Biochemist: The target is an HTH gntR-type domain-containing protein from a Chloroflexota bacterium.

Target sequence: MQPIQKSAPLASIAYERIKQSILNGTLAPAQTVHEPQLAQRLQISRTPVREALIRLEQEGWLMPADGRGLIVRPLSPRGVEDIYEMRLLLEPHAARLFAERAADAAIADLLEPLEEIEAEIAVGRYELFFQMHRAVHQKLIDHCPNLILREGLALLDERMHRIRALTGSEPGRHVRASFEEQKAILRALERRDLNQIEHAVADHLSAAKERVLTHLAATTWFADPEGRALA

Starting minibinder: PKTLDEILAEHQERLHEATTKEAKKAVLEEYLARTNLDPEYQQAPFYQGVREADDLSDEEKLERIDLLEEIFAEIIEERRR

Structural biologist: All structures here are predicted, and every effect on binding is judged by computation rather than measured.

Biochemist: What does the binder change D38S do?

Structural biologist: Predicted binding is much weaker. The binder's loop residue Asp38 packs against target Phe130 and forms a salt bridge with target Arg134. With serine, the binder has no reliable placement. Losing the negative charge beside that arginine is a likely cause, and the starting design remains the running best.

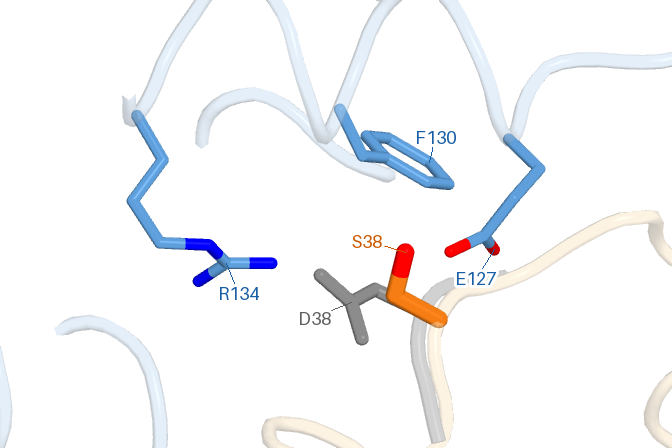
D38S laid onto the earlier pose, with the old side chain gray, the new one orange, and target Glu127, Phe130 and Arg134 blue. Here and below, any dashes link polar atoms that lie close in one sampled model; the text goes by what most predictions agree on, which may be fewer bonds.

Biochemist: And E40W/Q42R?

Structural biologist: It underperforms badly in silico. Binder Glu40, in the same loop, also pairs with target Arg134, while Gln42 in helix 3 only grazes target Gly168. The variant has no dependable pose. Removing an acid and adding a base may suit this arginine-bearing surface poorly, but the two effects cannot be separated.

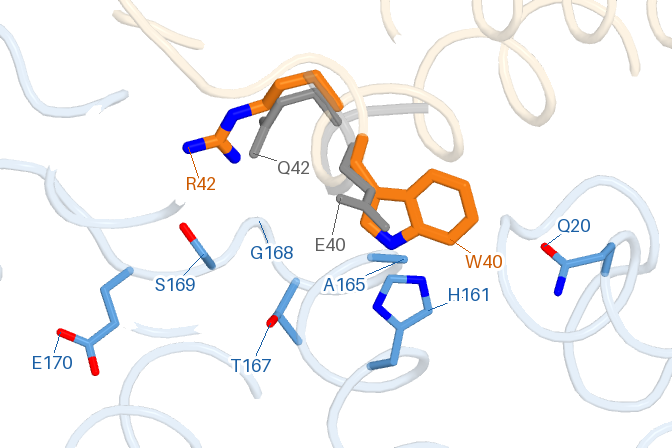
E40W/Q42R near target His161, Ala165, Gly168 and Glu170.

Biochemist: What about Y47Q/Q48Y, in helix 3?

Structural biologist: This pair outperforms the start by a wide margin in silico and becomes the running best. Binder Tyr47 lies against target Asn24, Gly25 and Thr26, whereas glutamine hydrogen-bonds to the side chain and backbone of Thr26. Binder Tyr48 keeps the glutamine's packing on target Trp221 and adds a hydrogen bond to its backbone. Binder Gln43 also gains hydrogen bonds to target Asn24 and Thr26, though Ala44 loses touch with Trp221. An amide facing polar groups and a ring facing tryptophan both make sense, but neither can take the credit alone.

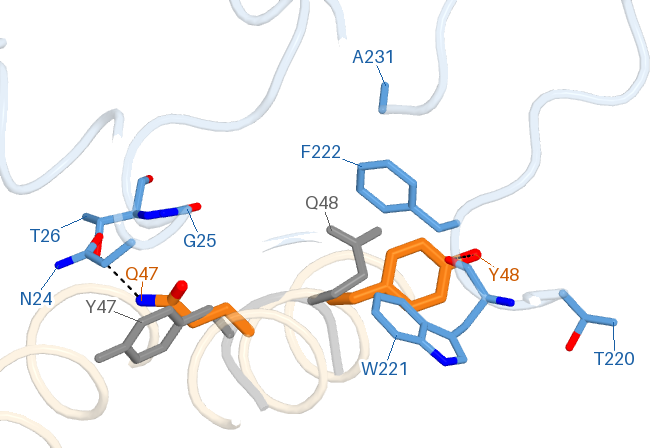
Y47Q/Q48Y with target Asn24, Gly25, Thr26, Trp221 and Phe222.

Biochemist: How does Q42N fare on that background?

Structural biologist: Predicted binding is weaker. In the running best, binder Gln42 hydrogen-bonds to target Glu170. Asparagine, one methylene shorter, seems unable to reach it and just brushes Gly168. Contacts shift elsewhere too: binder Ala44 regains target Trp221, but Leu4 leaves target Arg173 and Gln43 loses its bond to target Asn24.

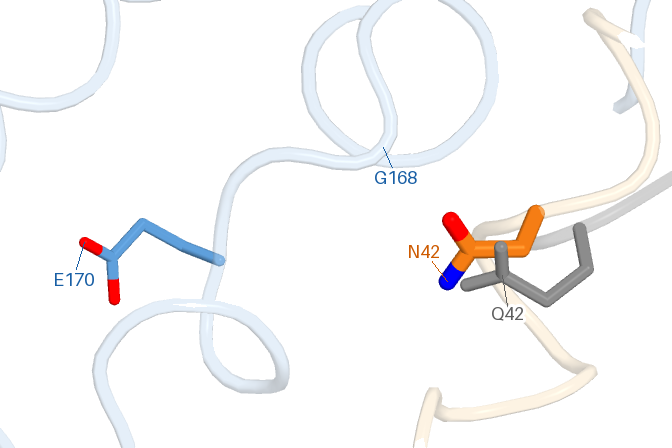
Q42N beside target Gly168 and Glu170.

Biochemist: What happens with E40L/P45L?

Structural biologist: In silico, it underperforms heavily. Binder Glu40 now only skims target Arg134, His161 and Ala165, while Pro45 in helix 3 packs on target Trp221. With both leucines, no convincing complex emerges. The acid's charge or the proline's compact, rigid shape could each matter.

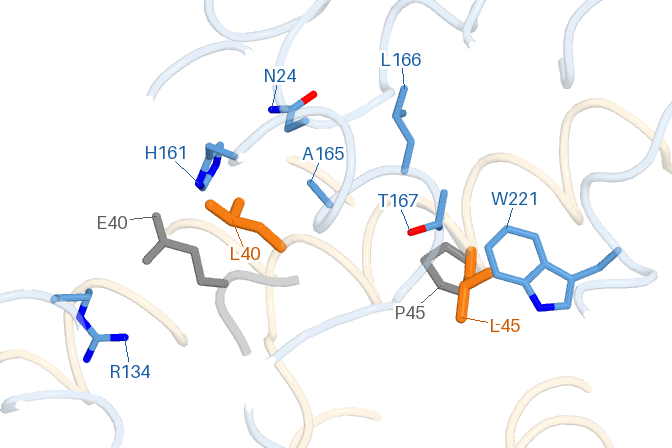
E40L/P45L laid onto the earlier pose, near target Arg134, His161, Ala165 and Trp221.

Biochemist: And Y48V?

Structural biologist: Predicted binding is far weaker. Binder Tyr48 packs and hydrogen-bonds at target Trp221, whereas valine holds no lasting contact with the target. Binder Leu4 and Leu37 also shift toward target Pro171. Hydrophobicity alone appears insufficient at 48, where the side chain probably needs length to reach the tryptophan.

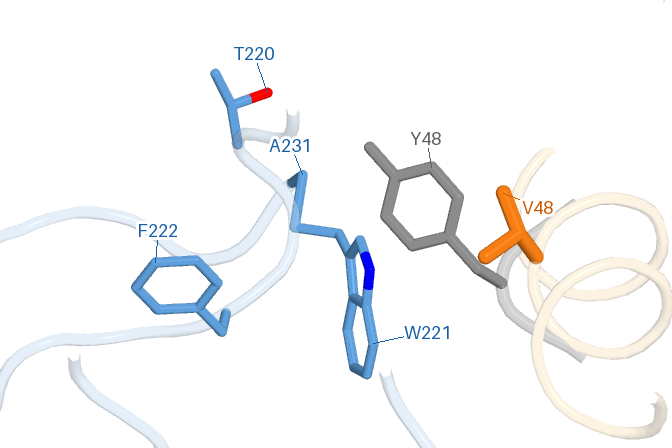
Y48V with target Thr220, Trp221, Phe222 and Ala231.

Biochemist: What does L37A give?

Structural biologist: Much weaker predicted binding. The binder's loop residue Leu37 rests on target Gly172 and Arg173, and with alanine the docking becomes uncertain. Glycine leaves backbone exposed for a nonpolar side chain to cover, and a lone methyl is presumably too small for that.

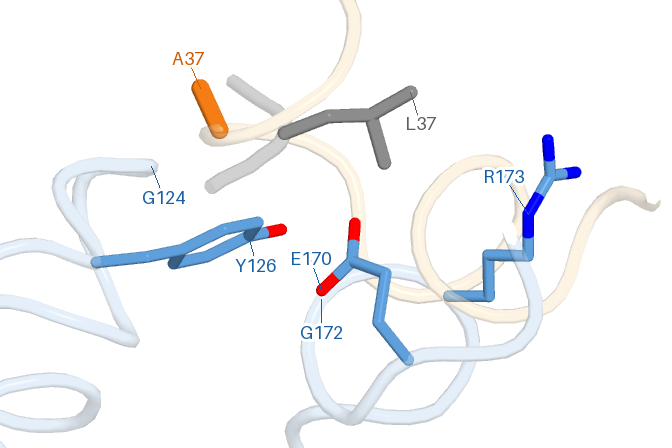
L37A laid onto the earlier pose, near target Glu170, Gly172 and Arg173.

Biochemist: How about L4Y, in helix 1?

Structural biologist: It outperforms the running best in silico and takes its place. Both leucine and tyrosine pack on target Arg173, and the backbone of binder Asp38 loses a hydrogen bond to target Glu170, so the contacts do not readily explain the gain. An aromatic face can interact favorably with arginine's flat, charged end, which is one possible reason.

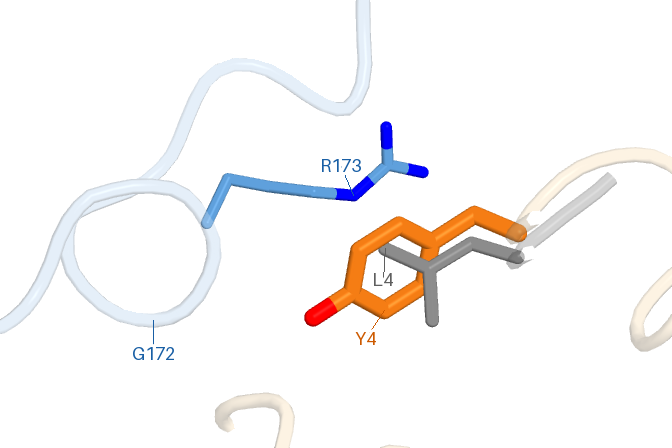
L4Y beside target Gly172 and Arg173.

Biochemist: With Tyr4 carried forward, what does L8F/Y48F do?

Structural biologist: Predicted binding becomes much weaker. Binder Leu8, in helix 1, makes only glancing contact with target Trp221, while Tyr48 now packs on both Trp221 and Phe222. The variant cannot be placed with confidence. Phenylalanine might crowd position 8, or the hydroxyl might matter at 48, but this step does not distinguish them.

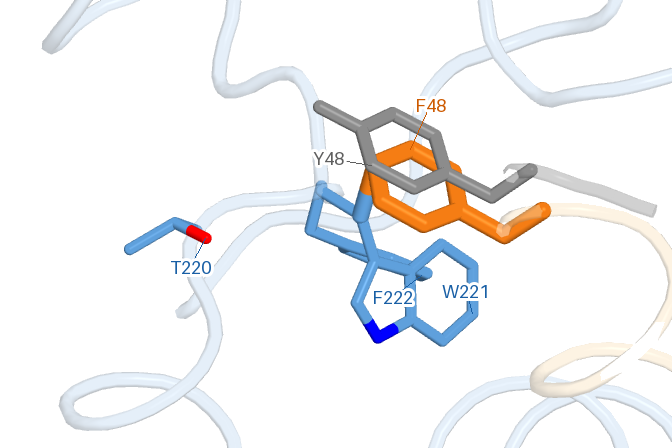
Y48F near target Thr220, Trp221 and Phe222.

Biochemist: And Y4W/D38K?

Structural biologist: That underperforms severely in silico. Binder Tyr4 lies on target Arg173, and Asp38 holds target Phe130 and Arg134 despite the like charge of nearby Glu170. No trustworthy pose remains after the changes. Lysine would put a positive charge beside Arg134, which fits the earlier loss with serine, though the tryptophan may also contribute.

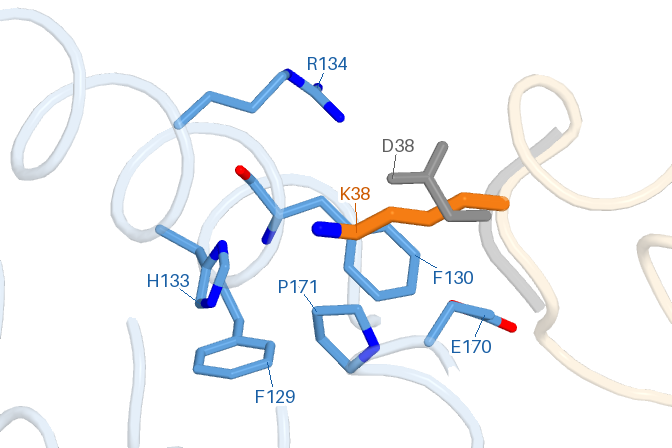
D38K laid onto the earlier pose, among target Phe130, Arg134 and Glu170.

Biochemist: What comes of E40K/A44T?

Structural biologist: Far weaker predicted binding. Binder Glu40 sits at the fringe of target Arg134 and His161, and Ala44 in helix 3 is again packed on target Trp221. The variant finds no well-defined position. Lysine could repel the arginine, and branched threonine could fit poorly where alanine sits. Every replacement of Glu40 so far comes with another change, so its own role is unresolved.

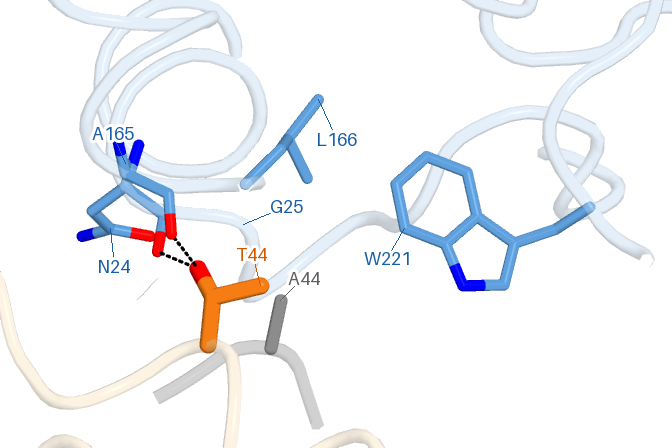
A44T near target Ala165, Leu166 and Trp221.

Biochemist: What about Q47F/Y48Q?

Structural biologist: In silico it falls far below the running best. Binder Phe47 lies on target Asn24, Gly25 and Thr26 but cannot make glutamine's side-chain hydrogen bonds, and Gln43 loses its own bonds there. Binder Gln48 keeps target Trp221 but not Phe222. The arrangement resembles the start, suggesting that the ring is better placed at 48 and the amide at 47.

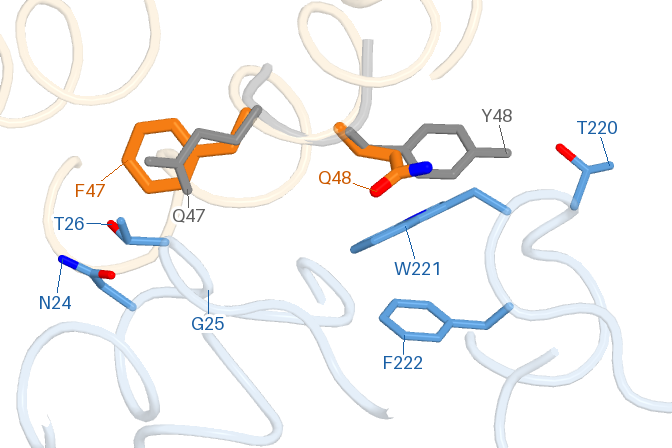
Q47F/Y48Q with target Asn24, Gly25, Thr26, Trp221 and Phe222.

Biochemist: How does Y4E/I65Q compare?

Structural biologist: Predicted binding is much weaker. Unlike tyrosine, binder Glu4 hardly meets target Arg173, despite their opposite charges. In helix 4, Ile65 packs on target Thr26, whereas glutamine hydrogen-bonds to target Gln31 and Arg41. Meanwhile, binder Gln42 loses its bond to target Glu170, and Gln47 its bond to the Thr26 backbone. The new polar contacts apparently fail to repay these losses.

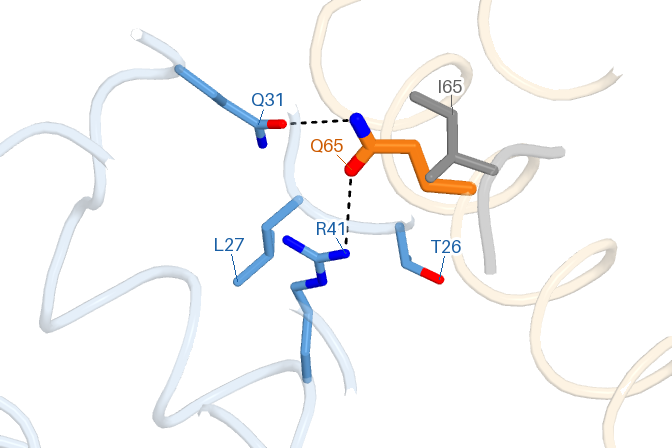
I65Q among target Thr26, Leu27, Gln31 and Arg41.

Biochemist: And Y4L/Y48Q?

Structural biologist: It underperforms in silico. Binder Leu4 still packs on target Arg173, and Gln48 touches target Trp221 without Phe222. Leucine at 4 is already the weaker option, so the cost of Gln48 is unclear. The drop is smaller than with Q47F/Y48Q, hinting that Phe47 accounts for part of that loss.

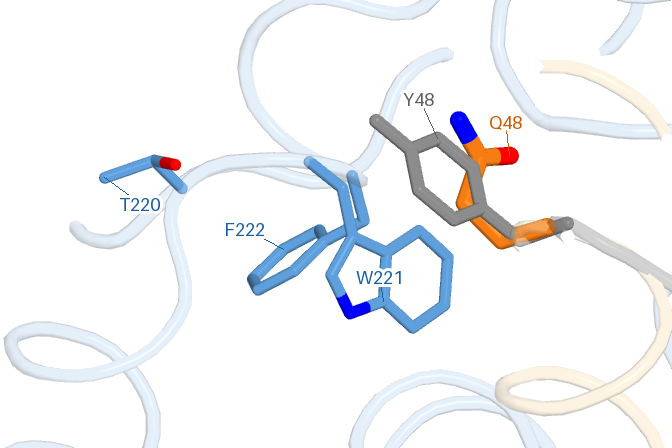
Y48Q beside target Thr220, Trp221 and Phe222.

Biochemist: What does Q42H/L62I do?

Structural biologist: Predicted binding is far weaker. Binder His42 keeps the hydrogen bond to target Glu170 and adds packing on it and Gly168. In helix 4, Leu62 touches target Gln37 and Arg41, while isoleucine keeps only Arg41. Binder Leu37 also comes away from target Glu170, Gly172 and Arg173. Given the L37A result, that displacement may outweigh the added contacts, though either change could cause it.

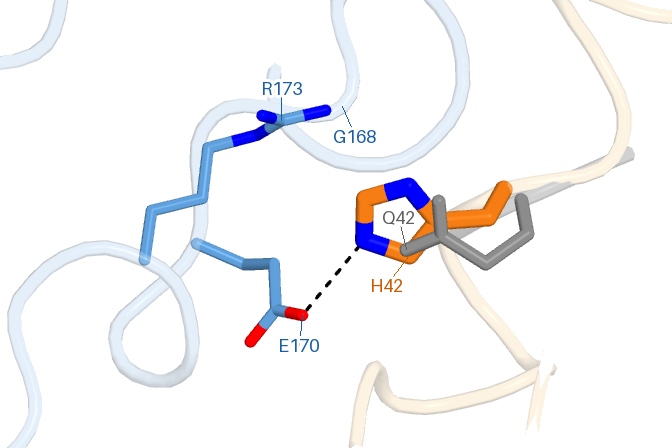
Q42H near target Gly168, Glu170 and Arg173.

Biochemist: Which design is best overall?

Structural biologist: The one carrying L4Y/Y47Q/Q48Y. Its modelled interface is confident, and its predicted binding is much stronger than that of the start.

Final sequence: PKTYDEILAEHQERLHEATTKEAKKAVLEEYLARTNLDPEYQQAPFQYGVREADDLSDEEKLERIDLLEEIFAEIIEERRR

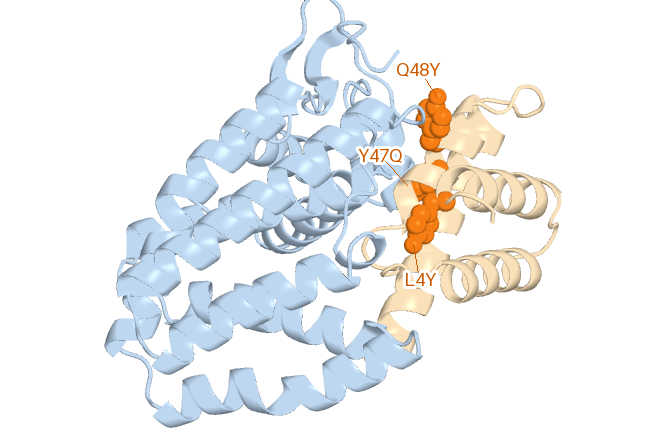
The final complex, with the target pale blue, the binder pale orange, and side chains that differ from the start as orange spheres.

Biochemist: So what does this target want from a binder?

Structural biologist: Single changes give the clearest guidance. The predictions favor binder Asp38 against target Arg134, a leucine-sized side chain at 37 over target Gly172 and Arg173, and glutamine's reach at 42 toward target Glu170. They also favor tyrosines at 4 and 48, facing target Arg173 and Trp221 respectively.

Paired changes suggest keeping Gln47, which works alongside Gln43 to hydrogen-bond around target Asn24 and Thr26. They more tentatively support Glu40, compact Ala44 and Pro45 by target Trp221, and nonpolar Leu62 and Ile65 in helix 4.

Other binder contacts are modelled but untested: Asn36 on target Tyr126, Tyr41 on target His161, Arg164 and Ala165, Asp66 paired with target Arg41, and Arg51 and Glu69 hydrogen-bonding around target Thr26.

The predictions argue against removing or reversing the charge at binder position 38, trimming Leu37 or Gln42, and putting a short side chain at 48. They also give reason to be wary of changes that add a local contact while displacing others.